Biochemist: The target is the sulfur carrier protein ThiS from Pseudomonadota: MNISINGEAREFDAPLTLLDLINLLELKGKRIAIEQNGEIVPKSQHGTTFLNEGDVLEMVVAVGGG

The starting design is an antibody Fv: VH: QVQLVQSGAEVKKPGSSVKVSCKASGYTSSGPGIHWVRQAPGQGLEWMGIITMISGYTYYNQRFKGRVTITADESTSTAYMELSSLRSEDTAVYYCARKKYEGRGLLYWGQGTLVTVSS VL: DIVMTQTPLSLSVTPGQPASISCRSSQSLVSINGKSNLHWYLQKPGQSPQLLIYKVSNRASGVPDRFSGSGSGTDFTLKISRVEAEDVGVYYCMQTLQNPLTFGQGTKLEIK

Predicted structure:
């Protein structure tokens, strides 16, 4: 499965959720804002939102809180 | 340094099930998924499915039509492939495989497990 | 499912001569990064498959430079510039663009 994260192409085994991706990127516990294909995905939905081939993600780690 | 070590050869009767284990050593359970591939004698490679180790989600090749179940035990870094309702055409060497890096295909392969289905 | 078709299915080569294997996919293997998700494996007699070439043209670690890959989209080629006795086995192409992952039928390389 090939996706774009902040403009950079990445490849992962599928199936995966956004929460799985956060864990694979070693970002667990950080304050993260995610847009998937232009739609904001709330933190409460990260564990139930699957990635799809060709998805475009914008991920921002909050620096002010931390 | 990564090794995939599979369980030993099995002889099975038609209609039974087989469960092959694959122990991954030399890395964490949060890495790439475990893929399963089989090869009948004198035949090509056939992808059976995957389990993503981080979440335990699976994808199965529809050719097996619900006969394949892939599971994992994170605490032992072991994946399992169970094939049910065995037929003689399921006689094959069964491999587990894993990627090392993104985009590099299946780099690590188990030694293979021969499953013979005969009456 | 993406169908992978290899030609030839069998090749008999004199040592030191070149070999070429073709792989064709039923649809484009190009992902959003513009790269084709096509890989080559060698299965030597009695062994598990081993990765030779990933993403069309990149040699895996320890693979001799006499192996090269080319192509894009749907048509791909593996070349061996000078075949050696250790190159005998079955060569497979494989796509990783989408599940199910699929292999070509295999090309058996023999020394004559």
């Amino acid at each position: 499965m090939n996706i774009s994260i902040n403009g950079e192409a990445r490849e992962f085994d599928a199936p995966l959720t956004l929460l799985d991706l956060i864990n694979l990127l070693e970002l667990k516990g950080k304050r993260i804002a995610i847009e998937q294909n232009g739609e904001i995905v709330p933190k409460s939905q990260h564990g139930t939102t699957f990635l799809n081939e060709g998805d475009v993600l914008e991920m921002v780690v909050a620096v002010g809180g931390g | 340094q990564v090794q995939l070590v599979q369980s030993g050869a099995e002889v099975k009767k038609p209609g039974s099930s087989v469960k092959v284990s694959c122990k991954a050593s030399g890395y964490t359970s949060s890495g790439p998924g475990i893929h399963w591939v089989r090869q009948a004698p004198g035949q090509g490679l056939e992808w059976m499915g995957i389990i993503t180790m981080i979440s335990g989600y699976t994808y199965y090749n529809q050719r097996f039509k619900g006969r394949v179940t892939i599971t994992a035990d994170e605490s032992t870094s072991t994946a399992y492939m169970e094939l049910s309702s065995l037929r003689s055409e399921d006689t094959a060497v069964y491999y587990c495989a894993r990627k090392k890096y993104e985009g590099r295909g299946l780099l690590y392969w188990g030694q293979g497990t021969l499953v013979t289905v005969s009456s | 499912d993406i169908v992978m078709t290899q030609t030839p299915l069998s090749l008999s080569v004199t040592p030191g001569q070149p070999a070429s294997i073709s792989c064709r996919s039923s649809q484009s293997l190009v992902s959003i990064n513009g790269k084709s998700n096509l890989h080559w494996y060698l299965q030597k007699p009695g062994q598990s498959p081993q990765l030779l070439i990933y993403k069309v043209s990149n040699r895996a670690s320890g693979v001799p430079d006499r192996f090269s890959g080319s192509g894009s989209g749907t048509d791909f080629t593996l070349k061996i510039s000078r075949v050696e006795a250790e190159d005998v086995g079955v060569y497979y192409c494989m796509q990783t663009l989408q599940n199910p992952l699929t292999f070509g039928q295999g090309t058996k390389l023999e020394i004559k």

How does it sit on the target?

Structural biologist: These structures and binding effects are all computed, not measured, and may be mistaken. Numbering runs sequentially along each chain.

The heavy chain surrounds Asp13, in a target loop. Heavy His35 and the backbone of heavy Gly33 hydrogen-bond to it, heavy Ile50 rests against it, and heavy Lys99 forms salt bridges with both it and target Glu11. CDR-H2 extends over target Pro15 to the helix carrying Asp20 and Leu24. The light chain covers the strand around target Asn2, and light Lys55 also pairs with target Glu11.

Biochemist: Taking that as the working design, what does light Thr96Trp do?

Structural biologist: It is inferior by the score. This CDR-L3 threonine only grazes target Met1 and Glu11, and with tryptophan the complex cannot be placed reliably. There is probably too little room for an indole ring.

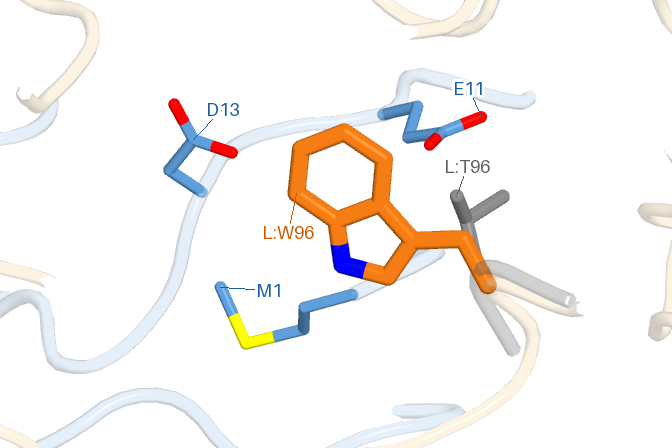
Light Thr96Trp is overlaid on the earlier pose near target Met1, Glu11 and Asp13, with the old side chain gray, the new one orange and target residues blue. Only one of the repeated predictions is pictured each time, with dashes for its possible hydrogen bonds; the text goes by what most predictions agree on, which may be fewer bonds.

Biochemist: What about heavy Thr58Trp/light Ile32Phe?

Structural biologist: By the score, the pair is inferior. Heavy Thr58 in CDR-H2 brushes target Pro15, while light Ile32 in CDR-L1 lies against target Asn2, Ile3, Ser4 and Gly54. No dependable pose emerges with the two aromatics. Either could disturb the fit, and their effects cannot be separated.

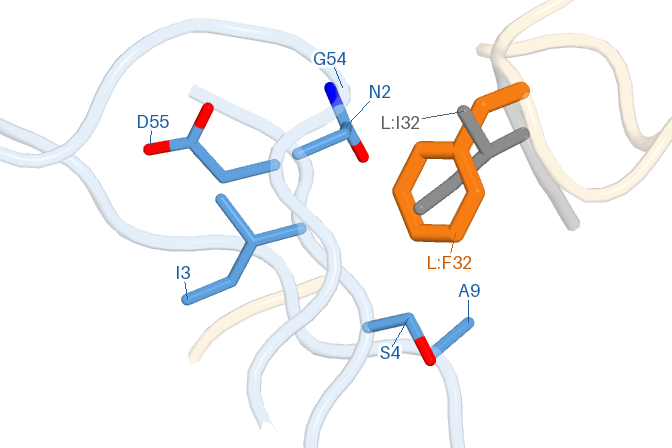
Light Ile32Phe is shown with target Asn2, Ile3, Ser4 and Gly54.

Biochemist: And a smaller side chain, heavy Ile50Ala?

Structural biologist: That substitution is inferior by the score. The CDR-H2 isoleucine sits against target Asp13, and the alanine variant's placement is uncertain. A lone methyl group may leave a gap beside that aspartate.

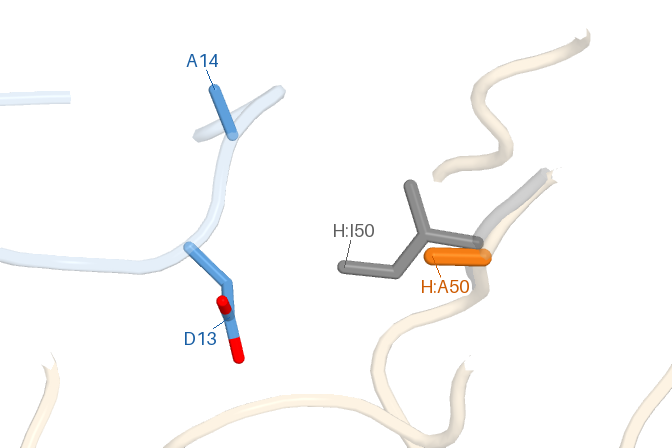
Heavy Ile50Ala is overlaid on the earlier pose beside target Asp13 and Ala14.

Biochemist: How does heavy His35Trp fare?

Structural biologist: It comes out inferior by the score. The CDR-H1 histidine hydrogen-bonds to target Asp13, whereas tryptophan yields no trustworthy pose. Tryptophan can donate a hydrogen bond too, but its larger ring probably cannot present the donor in the same place.

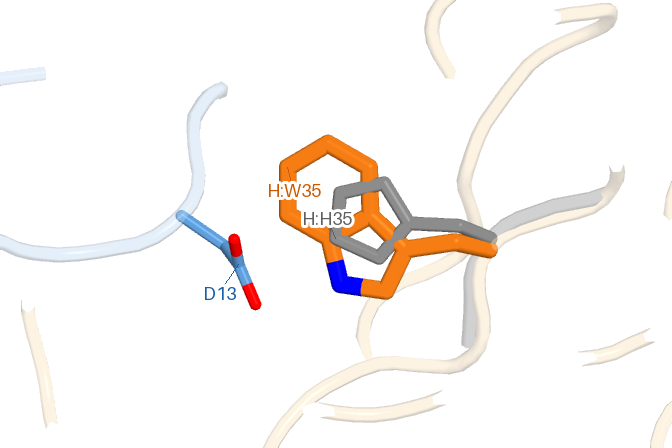
Heavy His35Trp is overlaid on the earlier pose beside target Asp13.

Biochemist: What happens with heavy Thr52Ile?

Structural biologist: The score rates it inferior. This CDR-H2 threonine contacts target Asp13, Pro15 and Leu16 and hydrogen-bonds to the Pro15 backbone. The variant has no clear binding mode. Isoleucine keeps the branching but lacks the hydroxyl, so losing that bond is a plausible cause.

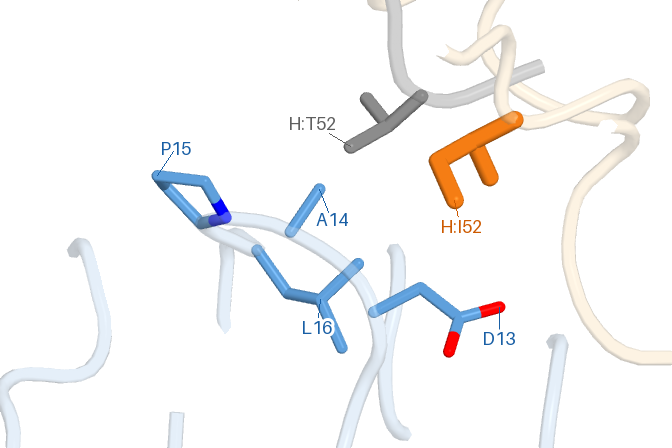
Heavy Thr52Ile is shown with target Asp13, Ala14, Pro15 and Leu16.

Biochemist: And heavy Lys100Pro, in CDR-H3?

Structural biologist: It is superior by the score and becomes the working design. Neither lysine nor proline makes a lasting target contact here. However, neighbouring heavy Tyr101 now leans on target Phe12 and Leu24, while heavy Thr52 loses its packing against target Asp13. Proline restricts the backbone, so it may hold the loop in a shape that presents the tyrosine to those hydrophobic residues.

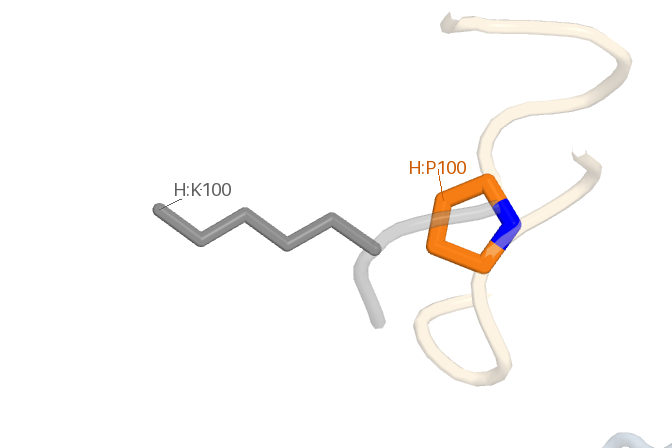
Heavy Lys100Pro is shown with no target residue near enough to draw.

Biochemist: Next door, what does heavy Lys99Met do?

Structural biologist: It is far inferior to the working design by the score. The lysine bridges target Glu11 and Asp13, and with methionine the pose is unresolved. Methionine has similar length but no charge, which suggests that this acidic pair needs a positive partner.

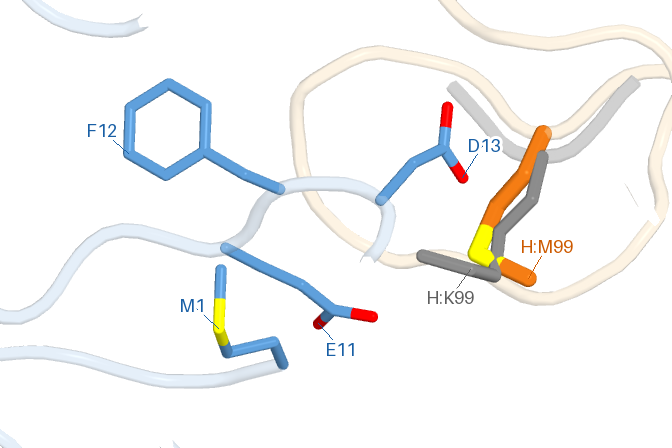
Heavy Lys99Met is overlaid on the earlier pose near target Glu11, Phe12 and Asp13.

Biochemist: How about light Asn33Asp?

Structural biologist: This step is superior by the score, so the aspartate joins heavy Pro100 in the working design. Old and new residues alike, in CDR-L1, only skim target Asn2 and Ala9. The substitution adds negative charge with little change in shape, and the contacts do not explain the gain.

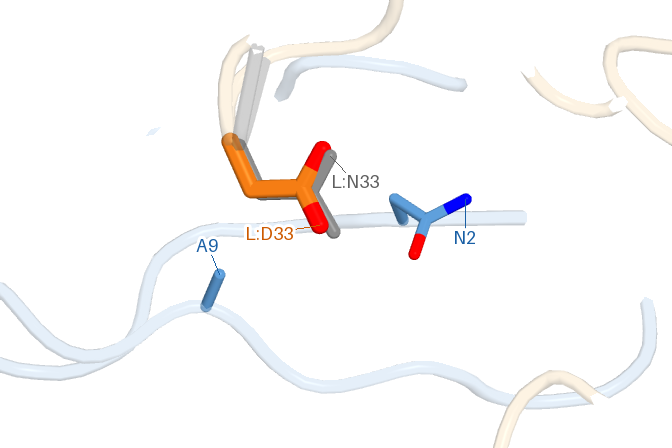
Light Asn33Asp is shown with target Asn2 and Ala9.

Biochemist: What comes of light Leu97Ile?

Structural biologist: The variant is inferior by the score. Leucine in CDR-L3 rests on target Glu53, whereas isoleucine hardly reaches that residue or target Asn2. The hydrogen bond to Asn2 passes from light Asn37 to light Ser31, and light Ile32 gains contact with target Ala9. Branching closer to the backbone seems to cost packing that these gains do not repay.

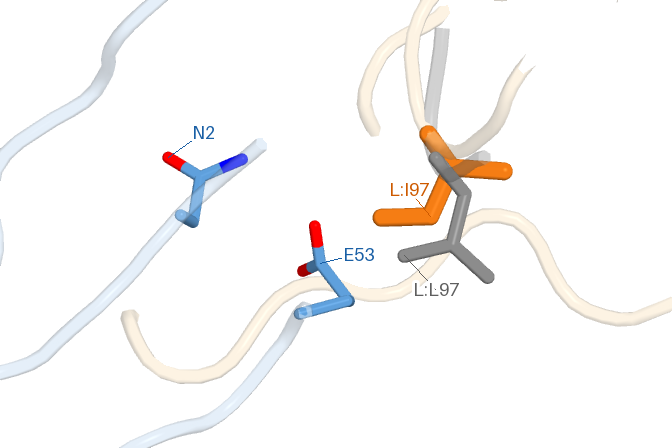
Light Leu97Ile is shown with target Asn2 and Glu53.

Biochemist: And heavy Gly33Thr?

Structural biologist: By the score, it is far inferior. The CDR-H1 glycine hydrogen-bonds to target Asp13 through its backbone. Threonine replaces that with its own hydrogen bond and packing, and heavy Pro32 gains contact with target Leu24. But heavy Ile54 loses target Asp20 and Leu24, and light Ile32 loses target Gly54. Making room for a side chain here may shift the wider interface.

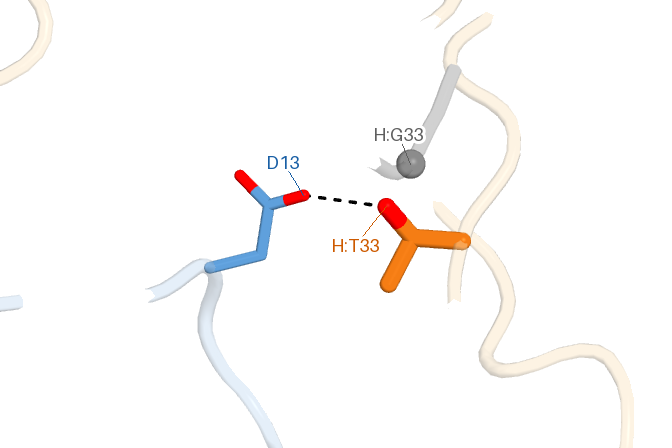
Heavy Gly33Thr is shown with target Asp13.

Biochemist: What about heavy Thr58Ile/Lys99Glu?

Structural biologist: Together they are far inferior by the score. Heavy Thr58 has only a glancing contact with target Pro15, while heavy Lys99 pairs with target Glu11 and Asp13. The variant cannot be positioned with confidence. Placing a carboxylate beside two others is the likelier problem, although this step isolates neither substitution.

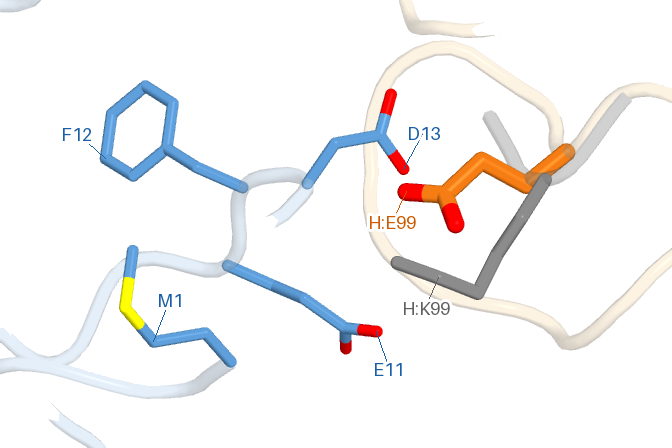
Heavy Lys99Glu is overlaid on the earlier pose near target Glu11, Phe12 and Asp13.

Biochemist: How does heavy Gly33Tyr compare with the working design?

Structural biologist: The score marks it far inferior. Glycine brings its backbone right up to target Asp13, and tyrosine gives no credible pose. Since both threonine and tyrosine fare badly, this close approach probably leaves little space for a side chain.

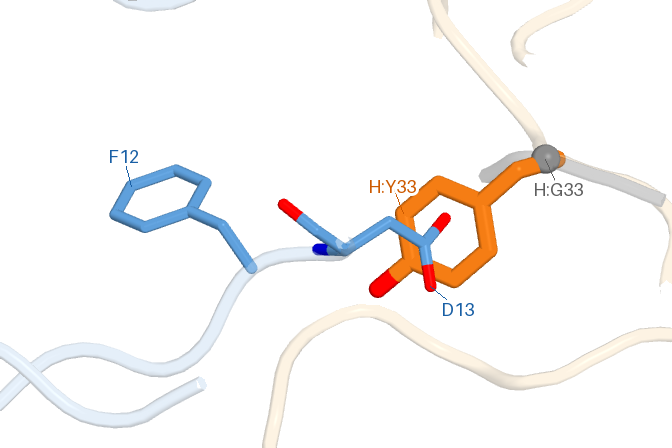
Heavy Gly33Tyr is overlaid on the earlier pose near target Phe12 and Asp13.

Biochemist: And light Leu97Gln?

Structural biologist: It is inferior by the score. Leucine's packing against target Glu53 dwindles to a faint touch with glutamine. A polar replacement and the nonpolar isoleucine both loosen this contact, which suggests that leucine's particular shape matters.

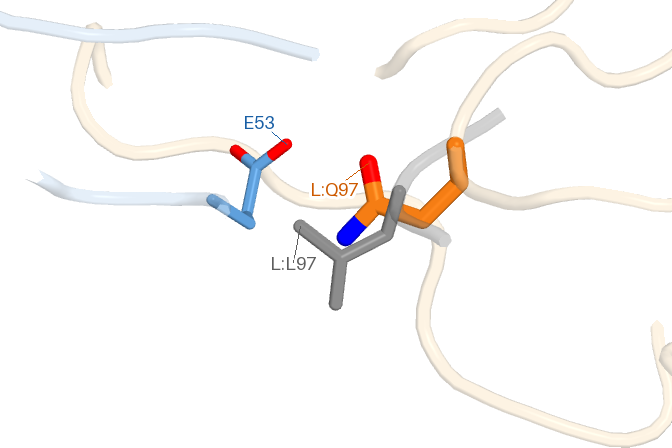
Light Leu97Gln is shown with target Glu53.

Biochemist: What does heavy Tyr59Leu do?

Structural biologist: That step is far inferior by the score. Tyrosine and leucine at this CDR-H2 position both just brush target Pro15, so the contacts do not account for the drop. The ring might support the antibody's own structure, but that is conjecture.

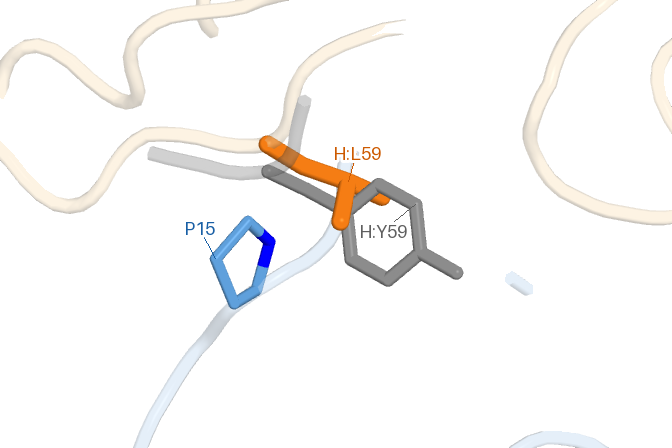
Heavy Tyr59Leu is shown with target Pro15.

Biochemist: How about heavy Tyr101His/light Ser31Val?

Structural biologist: The combination is inferior by the score. In CDR-H3, histidine keeps tyrosine's contact with target Phe12 but loses Leu24. In CDR-L1, valine lies against target Asn2 as serine does. Heavy Ile54 also loses target Asp20, and light Ile32 trades target Gly54 for Ala9. The smaller, more polar ring may cover the hydrophobic patch less well, but either substitution could be responsible.

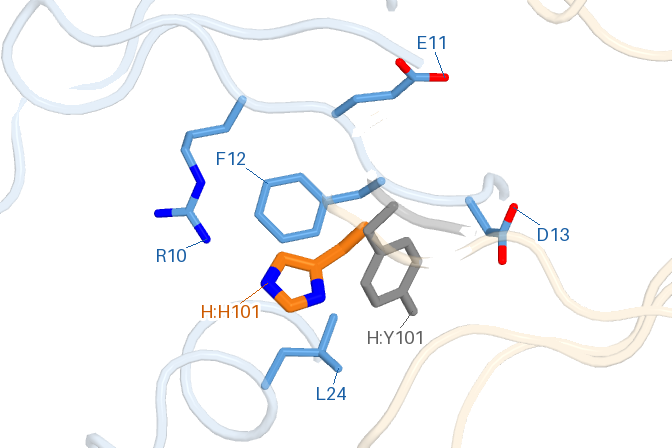
Heavy Tyr101His is shown with target residues including Phe12 and Leu24.

Biochemist: And heavy Met53Pro/Lys99Arg?

Structural biologist: This pair is superior by the score, and both enter the working design. In CDR-H2, methionine has no persistent target contact, whereas proline nestles against target Leu16 and Leu24. Arginine keeps the salt bridges to target Glu11 and Asp13 and adds a hydrogen bond to the target Phe12 backbone, as its broad guanidinium group allows. Heavy Ser55 also gains a backbone hydrogen bond to target Asp20. Both substitutions plausibly help, but neither can be credited alone.

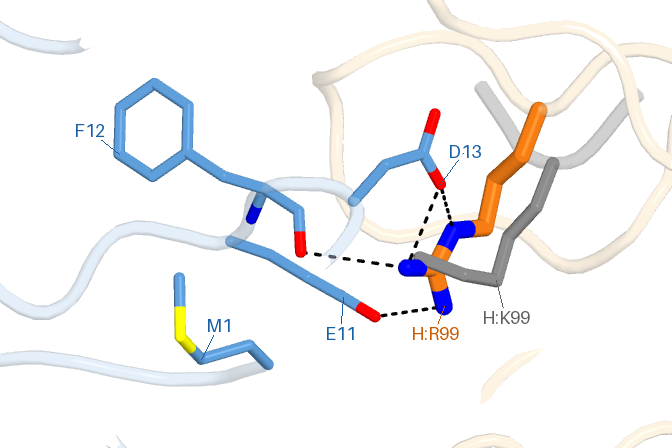
Heavy Lys99Arg is shown with target Met1, Glu11, Phe12 and Asp13.

Biochemist: What does heavy Thr52Ile do on this background?

Structural biologist: Here it is far inferior by the score. The threonine now lies against target Asp13, Ala14 and Pro15 and still hydrogen-bonds to the Pro15 backbone. Isoleucine again leaves the pose uncertain. A loss on both backgrounds supports the idea that this site needs a small side chain with a hydroxyl.

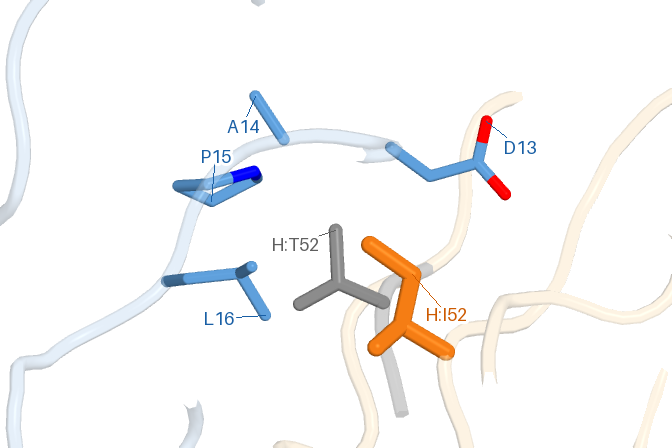
Heavy Thr52Ile is shown beside target Asp13, Ala14, Pro15 and Leu16.

Biochemist: Which design ranks highest overall?

Structural biologist: The one carrying heavy Met53Pro/Lys99Arg/Lys100Pro and light Asn33Asp: VH: QVQLVQSGAEVKKPGSSVKVSCKASGYTSSGPGIHWVRQAPGQGLEWMGIITPISGYTYYNQRFKGRVTITADESTSTAYMELSSLRSEDTAVYYCARRPYEGRGLLYWGQGTLVTVSS VL: DIVMTQTPLSLSVTPGQPASISCRSSQSLVSIDGKSNLHWYLQKPGQSPQLLIYKVSNRASGVPDRFSGSGSGTDFTLKISRVEAEDVGVYYCMQTLQNPLTFGQGTKLEIK

It is far superior to the start by the score, and its interface is predicted with moderate confidence.

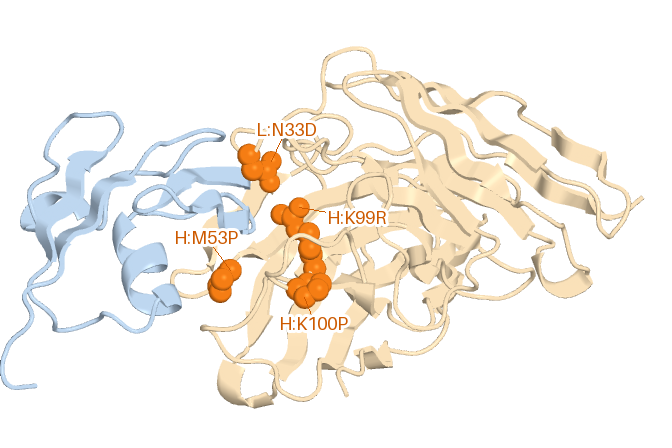
The whole final complex is shown with the target pale blue, the binder pale orange and side chains that differ from the start as orange spheres.

Biochemist: So what does this target want from a binder?

Structural biologist: The predictions favor a close, polar fit around target Glu11 and Asp13. That means a positive side chain at heavy position 99, with heavy Gly33, His35 and Ile50 enclosing the aspartate and light Lys55 meeting the glutamate. Heavy Thr52 supplies a hydroxyl for the backbone of the same target loop.

Around that centre, they favor nonpolar cover for target Phe12, Pro15, Leu16 and Leu24, provided in the best design by heavy Pro53, Ile54, Tyr57 and Tyr101. Light Ile32 fits the target's first strand, and light Leu97 suits target Glu53. Heavy Pro100, heavy Tyr59 and light Asp33 are preferred despite little or no direct contact.

The predictions argue against removing the positive charge at heavy position 99, adding bulk at heavy positions 33 and 35 or light position 96, trimming heavy Ile50, and giving up the hydroxyl of heavy Thr52.